Researcher: A tryptophan, next to a loop lysine, stands out in this site on a putative transcriptional regulator from Halobacteroidaceae. The binder is an antibody Fv.

Target: MKEKIEDTVPLLKALADERRLQIINLLSCGKMCVCDLTDNLEISQPNMSHHLKVLKNAGLIKATKRGKWVDYELDNERIKELQKNLDFMVTKQPHQPDLEKSNC

Starting design: VH: QVQLVQSGAEVKKPGSSVKVSCKASGGSFSRSDFSWVRQAPGQGLEYLGWIVPGMGSTKYNEKFKGRVTITADKSTSTAYMELSSLRSEDTAVYYCARNIHTRRGKDSEDYWGQGTMVTVSS VL: DVVMTQSPLSLPVTLGQPASISCRSSQSLVDKDGINQLYWFQQRPGQSPRRLIYKASNRDSGVPDRFSGSGSGTDFTLKISRVEAEDVGVYYCMQAIQEIETFGQGTKLEIK

A model of the two together, with the target as the first chain:
């Protein structure tokens, strides 16, 4: 439990932004460069670069060089891991150490 | 409709600097990269470096060892190349080239400026 | 650095005849997606270069279909099926597998 919470907090912090959630939604359609993303979101390129860095550092997206350009895509494995961790946290668990005394 | 217009010819002394401009009209500046290529008289093409203004990234041919600076100004849709510590060997036509990338970057459109003659002589 | 070697360096051709230009690279130009990062440019006398072929075999818009590119890895060819007077100029191959592109030496095509 403690380890899953510690692994999940950085991912949730990276997603806690309207623009970053919009970026994640756009990338569900496939690889995109900065130009594709700025065409869809109407934000400045420095701000876009900042958001992409935050998502990449959290491991939620991957960057791949294509010549002079960088394409971004979701890290599907990392996204699935987040989903599993959240499901684990909100599903009723067997007896937790610091809760009611029971044989759960 | 896409057009690249470069600044005019220059005559420079050894040891000075030159800054060539490349004004872009038409097309998406955010989808563009800009490259600088030179051609000495009677010689082939030599790549200097590039800028991707939308990513804020640049790269330079290390042959020039810090003498080349490439910048862009989105507000004026203009790319610049500055070459410092000029030598007679730097006498060449300097071209800007622009690639405008399609969605997801699979294809691009290629455009070139008219060239700028830079003559370095004592 | 990737070295690009063209042959021939001078190519006199009779009008209406085919022409073929070879380009070899010192390293493979195939990227991680399996795409050949090789480009062909034309420079007519007194003009700026223009791109003819991108990614080894794709013609740019407005390039006549008598131009074709082929090859993979380290060996590439530009062909002109029937040379016309307007085809006079210098042809360059260029690699884009590295961060800084390099050109071949150029092949000067002339009508004999």

How do they meet?

Modeller: That tryptophan is W69 and the lysine is K68. Antibody residues carry HC or LC for heavy or light chain, numbered sequentially along each; unprefixed residues are the target's. HC D33, HC V52, HC M55 and HC H101 surround W69, while K68 forms salt bridges with HC D33 and LC E101. HC R31 pairs with D36 and D39 on a helix. Structures and outcomes alike are computed predictions, with no assay behind them.

Researcher: The starting design is our incumbent, the best so far. Would HC G105→Y outcompete it for the target?

Modeller: Plausibly not; they look evenly matched. In CDR-H3, the glycine's backbone hydrogen bond to R66 gives way to tyrosine packing against that residue, and HC R104 loses its backbone bond to D36. The changes may offset each other. Glycine stays.

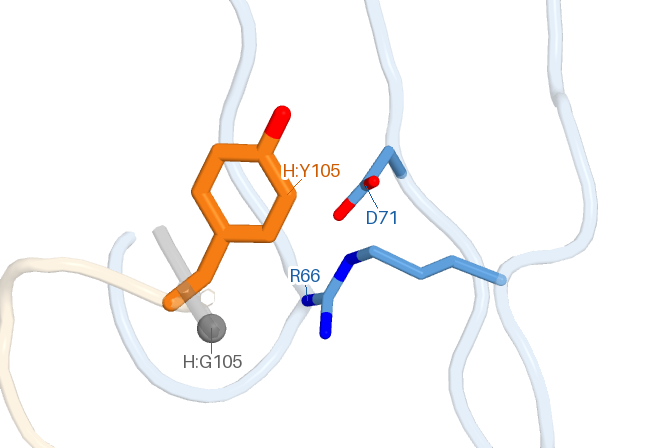
HC G105→Y near R66 and D71, with the old residue gray, the new orange and the target's residues blue. The close-ups each come from a single predicted structure, whose polar contacts are dashed; a bond that most other predictions lack is treated as absent in the text.

Researcher: Gain, loss or no change from HC N99→Q?

Modeller: No change is predicted. This CDR-H3 asparagine only grazes K68, and glutamine, one carbon longer, does the same. The incumbent stands.

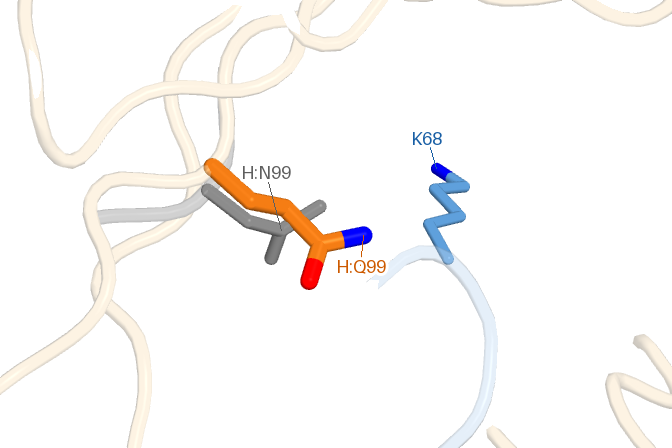
HC N99→Q beside the target's K68.

Researcher: Up, down or flat: binding after HC H101→Q?

Modeller: Up, by prediction. The CDR-H3 histidine lies against W69 and hydrogen-bonds to it. Glutamine keeps that packing, adds C35, and hydrogen-bonds to R66 instead. Its flexible amide may be better placed to accept a bond from arginine. This variant becomes the incumbent.

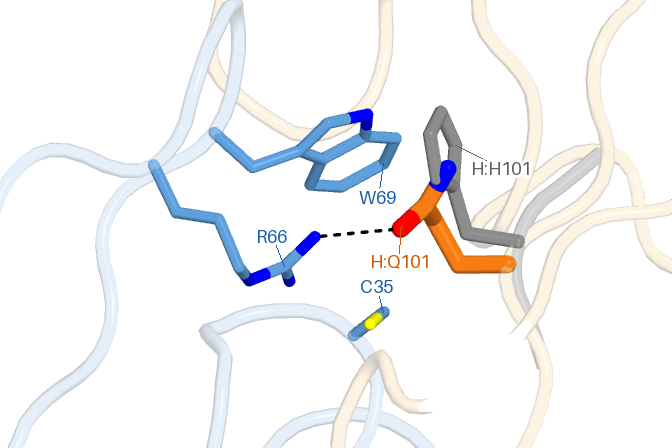
HC H101→Q among the target's C35, R66 and W69.

Researcher: Explain how HC G54→I changes binding.

Modeller: It boosts predicted binding. Glycine in CDR-H2 hardly reaches V34 and Q45. Isoleucine nestles against V34, T38 and W69 and makes a backbone hydrogen bond to Q45, although HC M55 loses touch with V34. The branched hydrocarbon probably fills space that glycine leaves empty. It is carried forward.

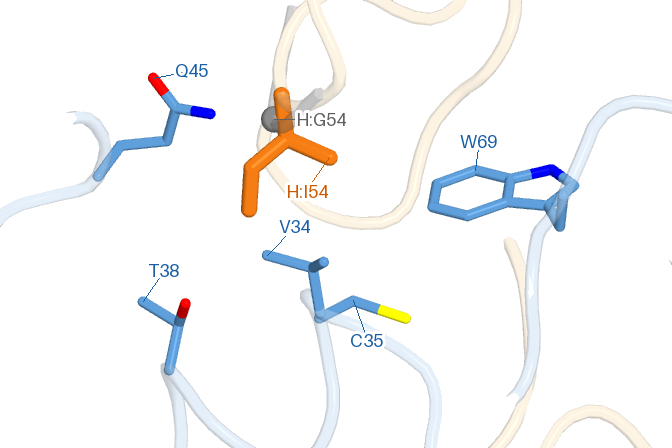
HC G54→I with the target's V34, T38, Q45 and W69.

Researcher: What does HC R104→G do to binding?

Modeller: It leaves modelled binding about unchanged. The CDR-H3 arginine rests on C29 and hydrogen-bonds to its backbone. Glycine loses both contacts but retains the backbone bond to D36, so the side chain seems dispensable here. The incumbent keeps arginine.

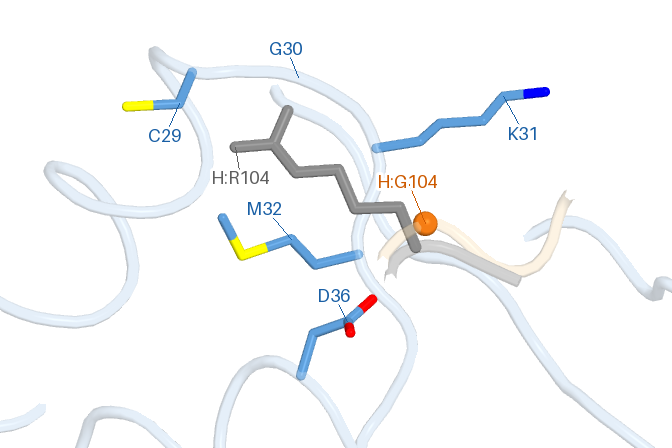
HC R104→G near the target's C29, M32 and D36.

Researcher: Would a variant with both HC S30→N and HC R103→N outcompete the incumbent?

Modeller: Yes, it is predicted to. In CDR-H1, serine skims C35, D39 and W69, and asparagine skims C35, T38 and W69. In CDR-H3, arginine brushes D36 and N40, while its replacement has no stable contact. HC R104 also loses its backbone bond to D36. These contacts don't explain the gain, and neither substitution can be credited alone. Both are kept.

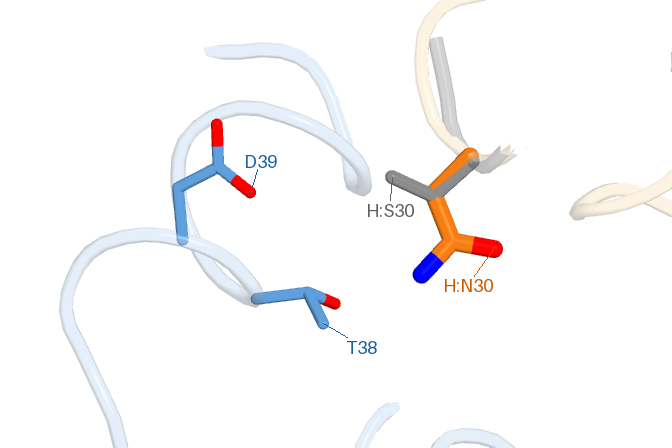
HC S30→N near the target's T38 and D39.

Researcher: Gain, loss or no change from HC Q101→L?

Modeller: A predicted loss. Leucine still lies against W69 but cannot hydrogen-bond to R66, which picks up the HC G105 backbone instead. HC D33 loses its packing with W69, and HC R104 its bond to C29 and packing with M32. Glutamine's polar tip appears useful, and it stays.

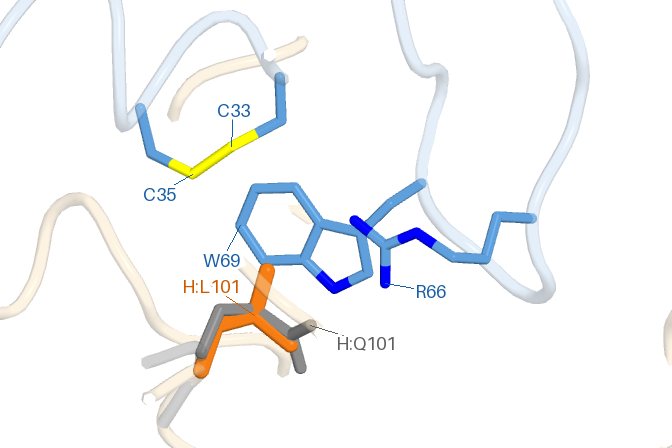
HC Q101→L with the target's C35, R66 and W69.

Researcher: Is binding up, down or flat after HC R31→W?

Modeller: Down, as computed. The CDR-H1 arginine forms salt bridges with D36 and D39. Tryptophan spreads over C33, C35, D36 and D39 and hydrogen-bonds to D39, but carries no charge. Other contacts shift too, including a new bridge from HC R104 to D36. Broader packing apparently cannot replace a well-placed cation on this acidic helix, so arginine remains.

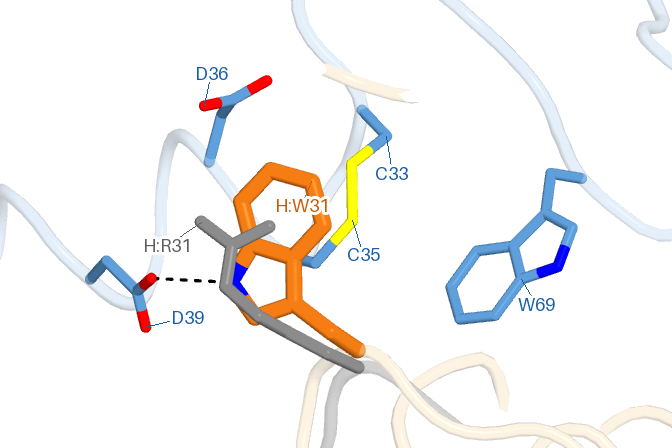
HC R31→W against the target's C33, C35, D36 and D39.

Researcher: Briefly, how does HC V52→Y change binding?

Modeller: It erodes predicted binding severely. The CDR-H2 valine sits against K68 and W69. The tyrosine variant cannot be placed reliably, so its contacts are unknown, though a large ring may simply not fit there. Valine is retained.

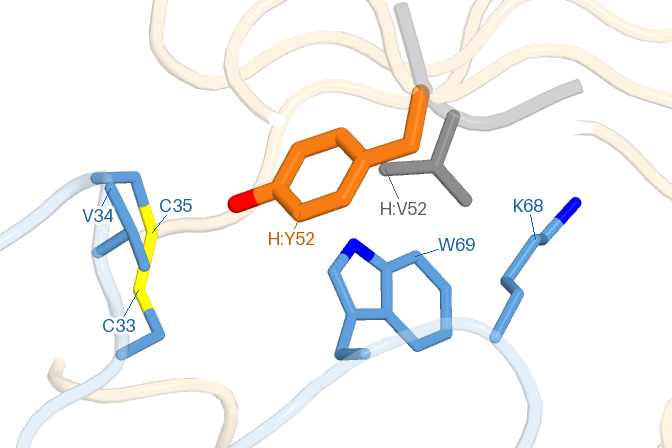
HC V52→Y with the target's V34, K68 and W69.

Researcher: Explain what LC K32→R does to binding.

Modeller: It is expected to leave binding much the same. The CDR-L1 lysine touches T64 and lies near the similarly charged K31. Arginine makes no lasting contact, perhaps shedding a little repulsion along with a little packing. The incumbent holds.

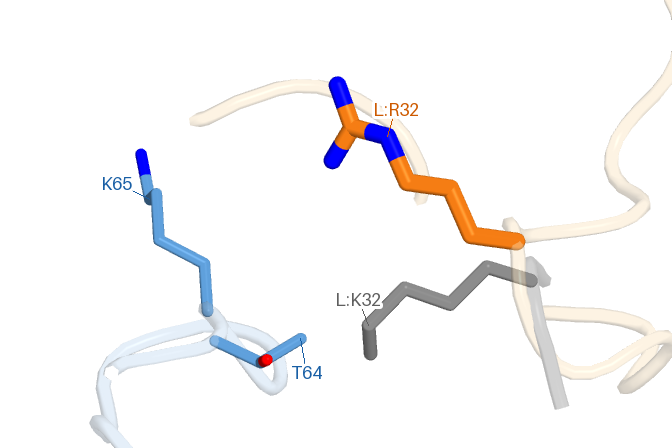
LC K32→R near the target's T64 and K65.

Researcher: Would LC E99→Q beat the incumbent to the target?

Modeller: Plausibly not; the predictions are about level. The CDR-L3 glutamate forms a salt bridge with K65, whereas neutral glutamine merely brushes it. That bridge seems to contribute little, but glutamate stays.

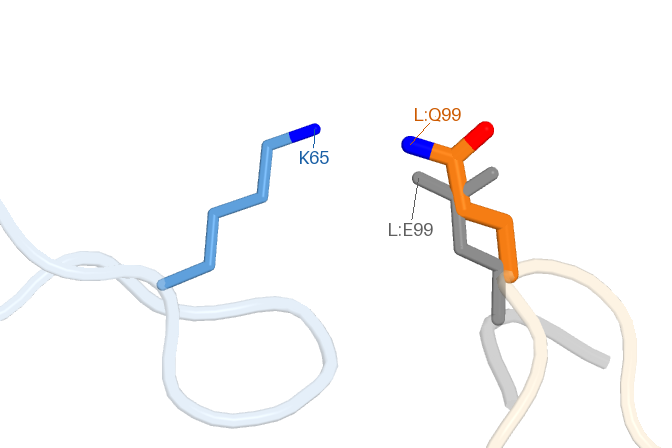
LC E99→Q beside the target's K65.

Researcher: Gain, loss or no change from LC K32→H?

Modeller: No computed change. Like arginine in the earlier round, histidine gives up the lysine's T64 contact and its closeness to K31 without finding a partner. The position looks tolerant, and lysine remains.

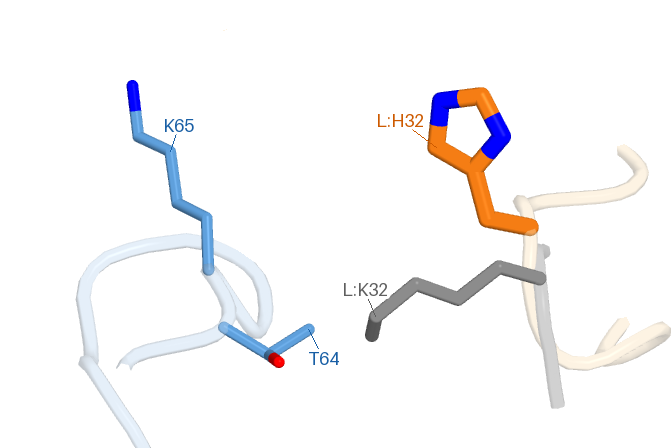
LC K32→H near the target's T64 and K65.

Researcher: Up, down or flat after HC I54→A?

Modeller: Predicted binding is down. In the incumbent, isoleucine presses against V34, Q45 and W69, with a backbone bond to Q45. Alanine scarcely reaches them, and HC R104 loses its bond to C29. With glycine also trailing isoleucine, hydrophobic bulk probably matters here. Isoleucine stays.

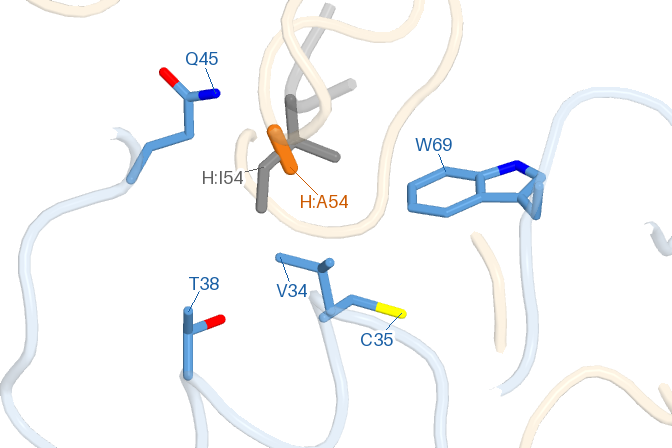
HC I54→A with the target's V34, Q45 and W69.

Researcher: How do HC D33→S and LC E101→R together change binding?

Modeller: They erode it, in the predictions. Both acids, in CDR-H1 and CDR-L3, form salt bridges with K68. Serine touches and hydrogen-bonds to K68 but loses W69, while arginine puts positive charge against the lysine. HC R104 also leaves M32. Disrupting the acidic surroundings of K68 is a likely cause, though this round cannot separate the substitutions. Neither is kept.

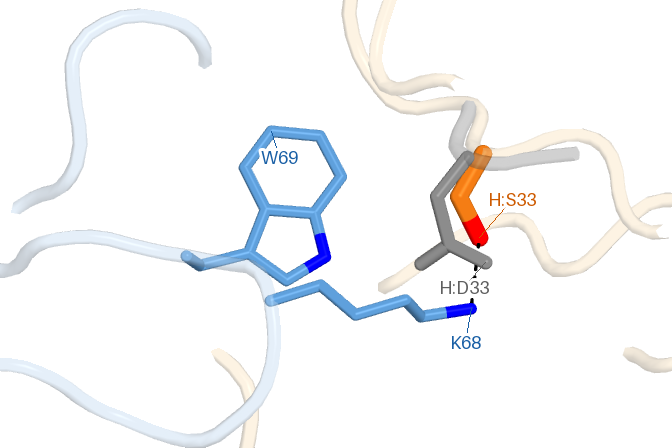
HC D33→S beside the target's K68 and W69.

Researcher: What does LC E99→R do to binding?

Modeller: It impairs modelled binding. The K65 bridge disappears and arginine finds no steady partner. Meanwhile HC S35 gains a hydrogen bond to K68, and HC D33 loses packing with W69. Since glutamine drops the same bridge without evident cost, positive charge near K65 is the likelier problem. The incumbent stands.

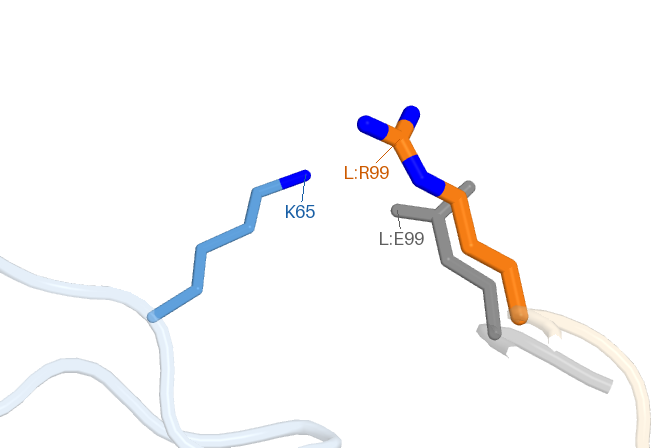
LC E99→R near the target's K65.

Researcher: Would HC N30→L with HC Q101→M outcompete the incumbent?

Modeller: No, it is expected to lose. Leucine, like asparagine, only skims C35 and W69. Methionine keeps the W69 packing but lacks the R66 hydrogen bond, while HC I54 gains contact with C35. This echoes HC Q101→L, although either substitution could be responsible. Both are set aside.

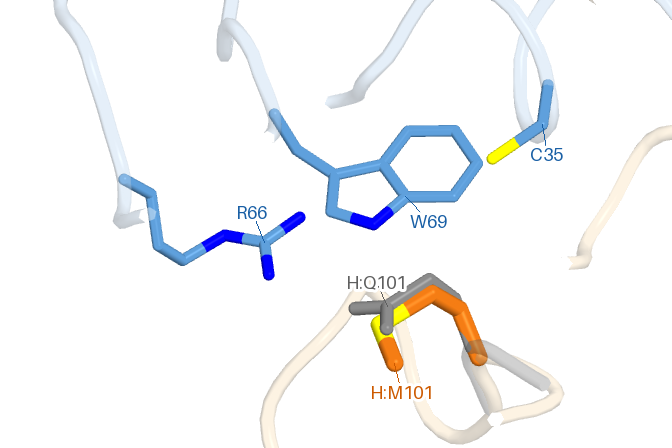
HC Q101→M among the target's C35, R66 and W69.

Researcher: Gain, loss or no change from LC E101→D?

Modeller: No change is expected. The shorter acid still forms a salt bridge with K68, though HC D33 loses its own. Exact length seems unimportant when the charge is preserved. Glutamate remains.

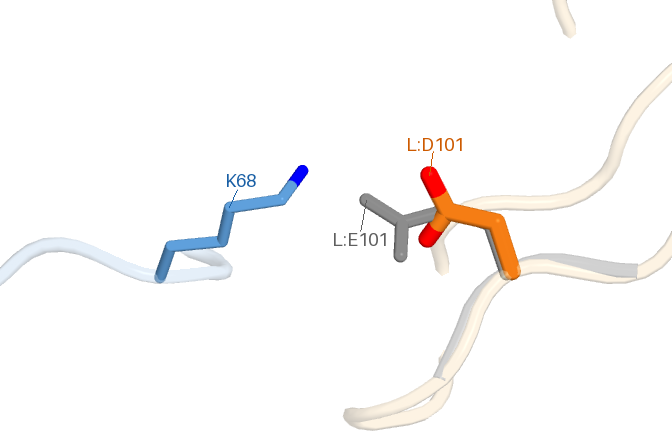
LC E101→D beside the target's K68.

Researcher: Which design ranks best overall?

Modeller: The one carrying HC S30→N, HC G54→I, HC H101→Q and HC R103→N. Its predicted binding is far better than the starting design's, with moderate confidence in the modelled interface.

Final design: VH: QVQLVQSGAEVKKPGSSVKVSCKASGGSFNRSDFSWVRQAPGQGLEYLGWIVPIMGSTKYNEKFKGRVTITADKSTSTAYMELSSLRSEDTAVYYCARNIQTNRGKDSEDYWGQGTMVTVSS VL: DVVMTQSPLSLPVTLGQPASISCRSSQSLVDKDGINQLYWFQQRPGQSPRRLIYKASNRDSGVPDRFSGSGSGTDFTLKISRVEAEDVGVYYCMQAIQEIETFGQGTKLEIK

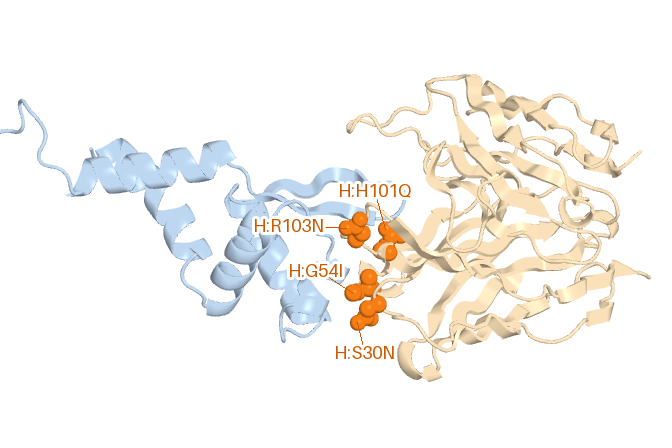
The final complex, with the target pale blue, the binder pale orange and side chains that differ from the start as orange spheres.

Researcher: What does this target want from a binder?

Modeller: The predictions favor a close fit around W69: compact valine at HC 52, a larger hydrophobe such as isoleucine at HC 54, and glutamine at HC 101, whose amide also reaches R66. They favor complementary charges, with arginine at HC 31 facing D36 and D39, and acids at HC 33 and LC 101 flanking K68. Asparagines at HC 30 and HC 103 are supported only as a pair. LC 32, HC 99, HC 104 and HC 105 tolerate the substitutions tried.

The predictions argue against shrinking HC 54, making HC 101 nonpolar, trading the charge at HC 31 for aromatic bulk, placing positive charge near K65 or, probably, K68, and above all putting tyrosine at HC 52.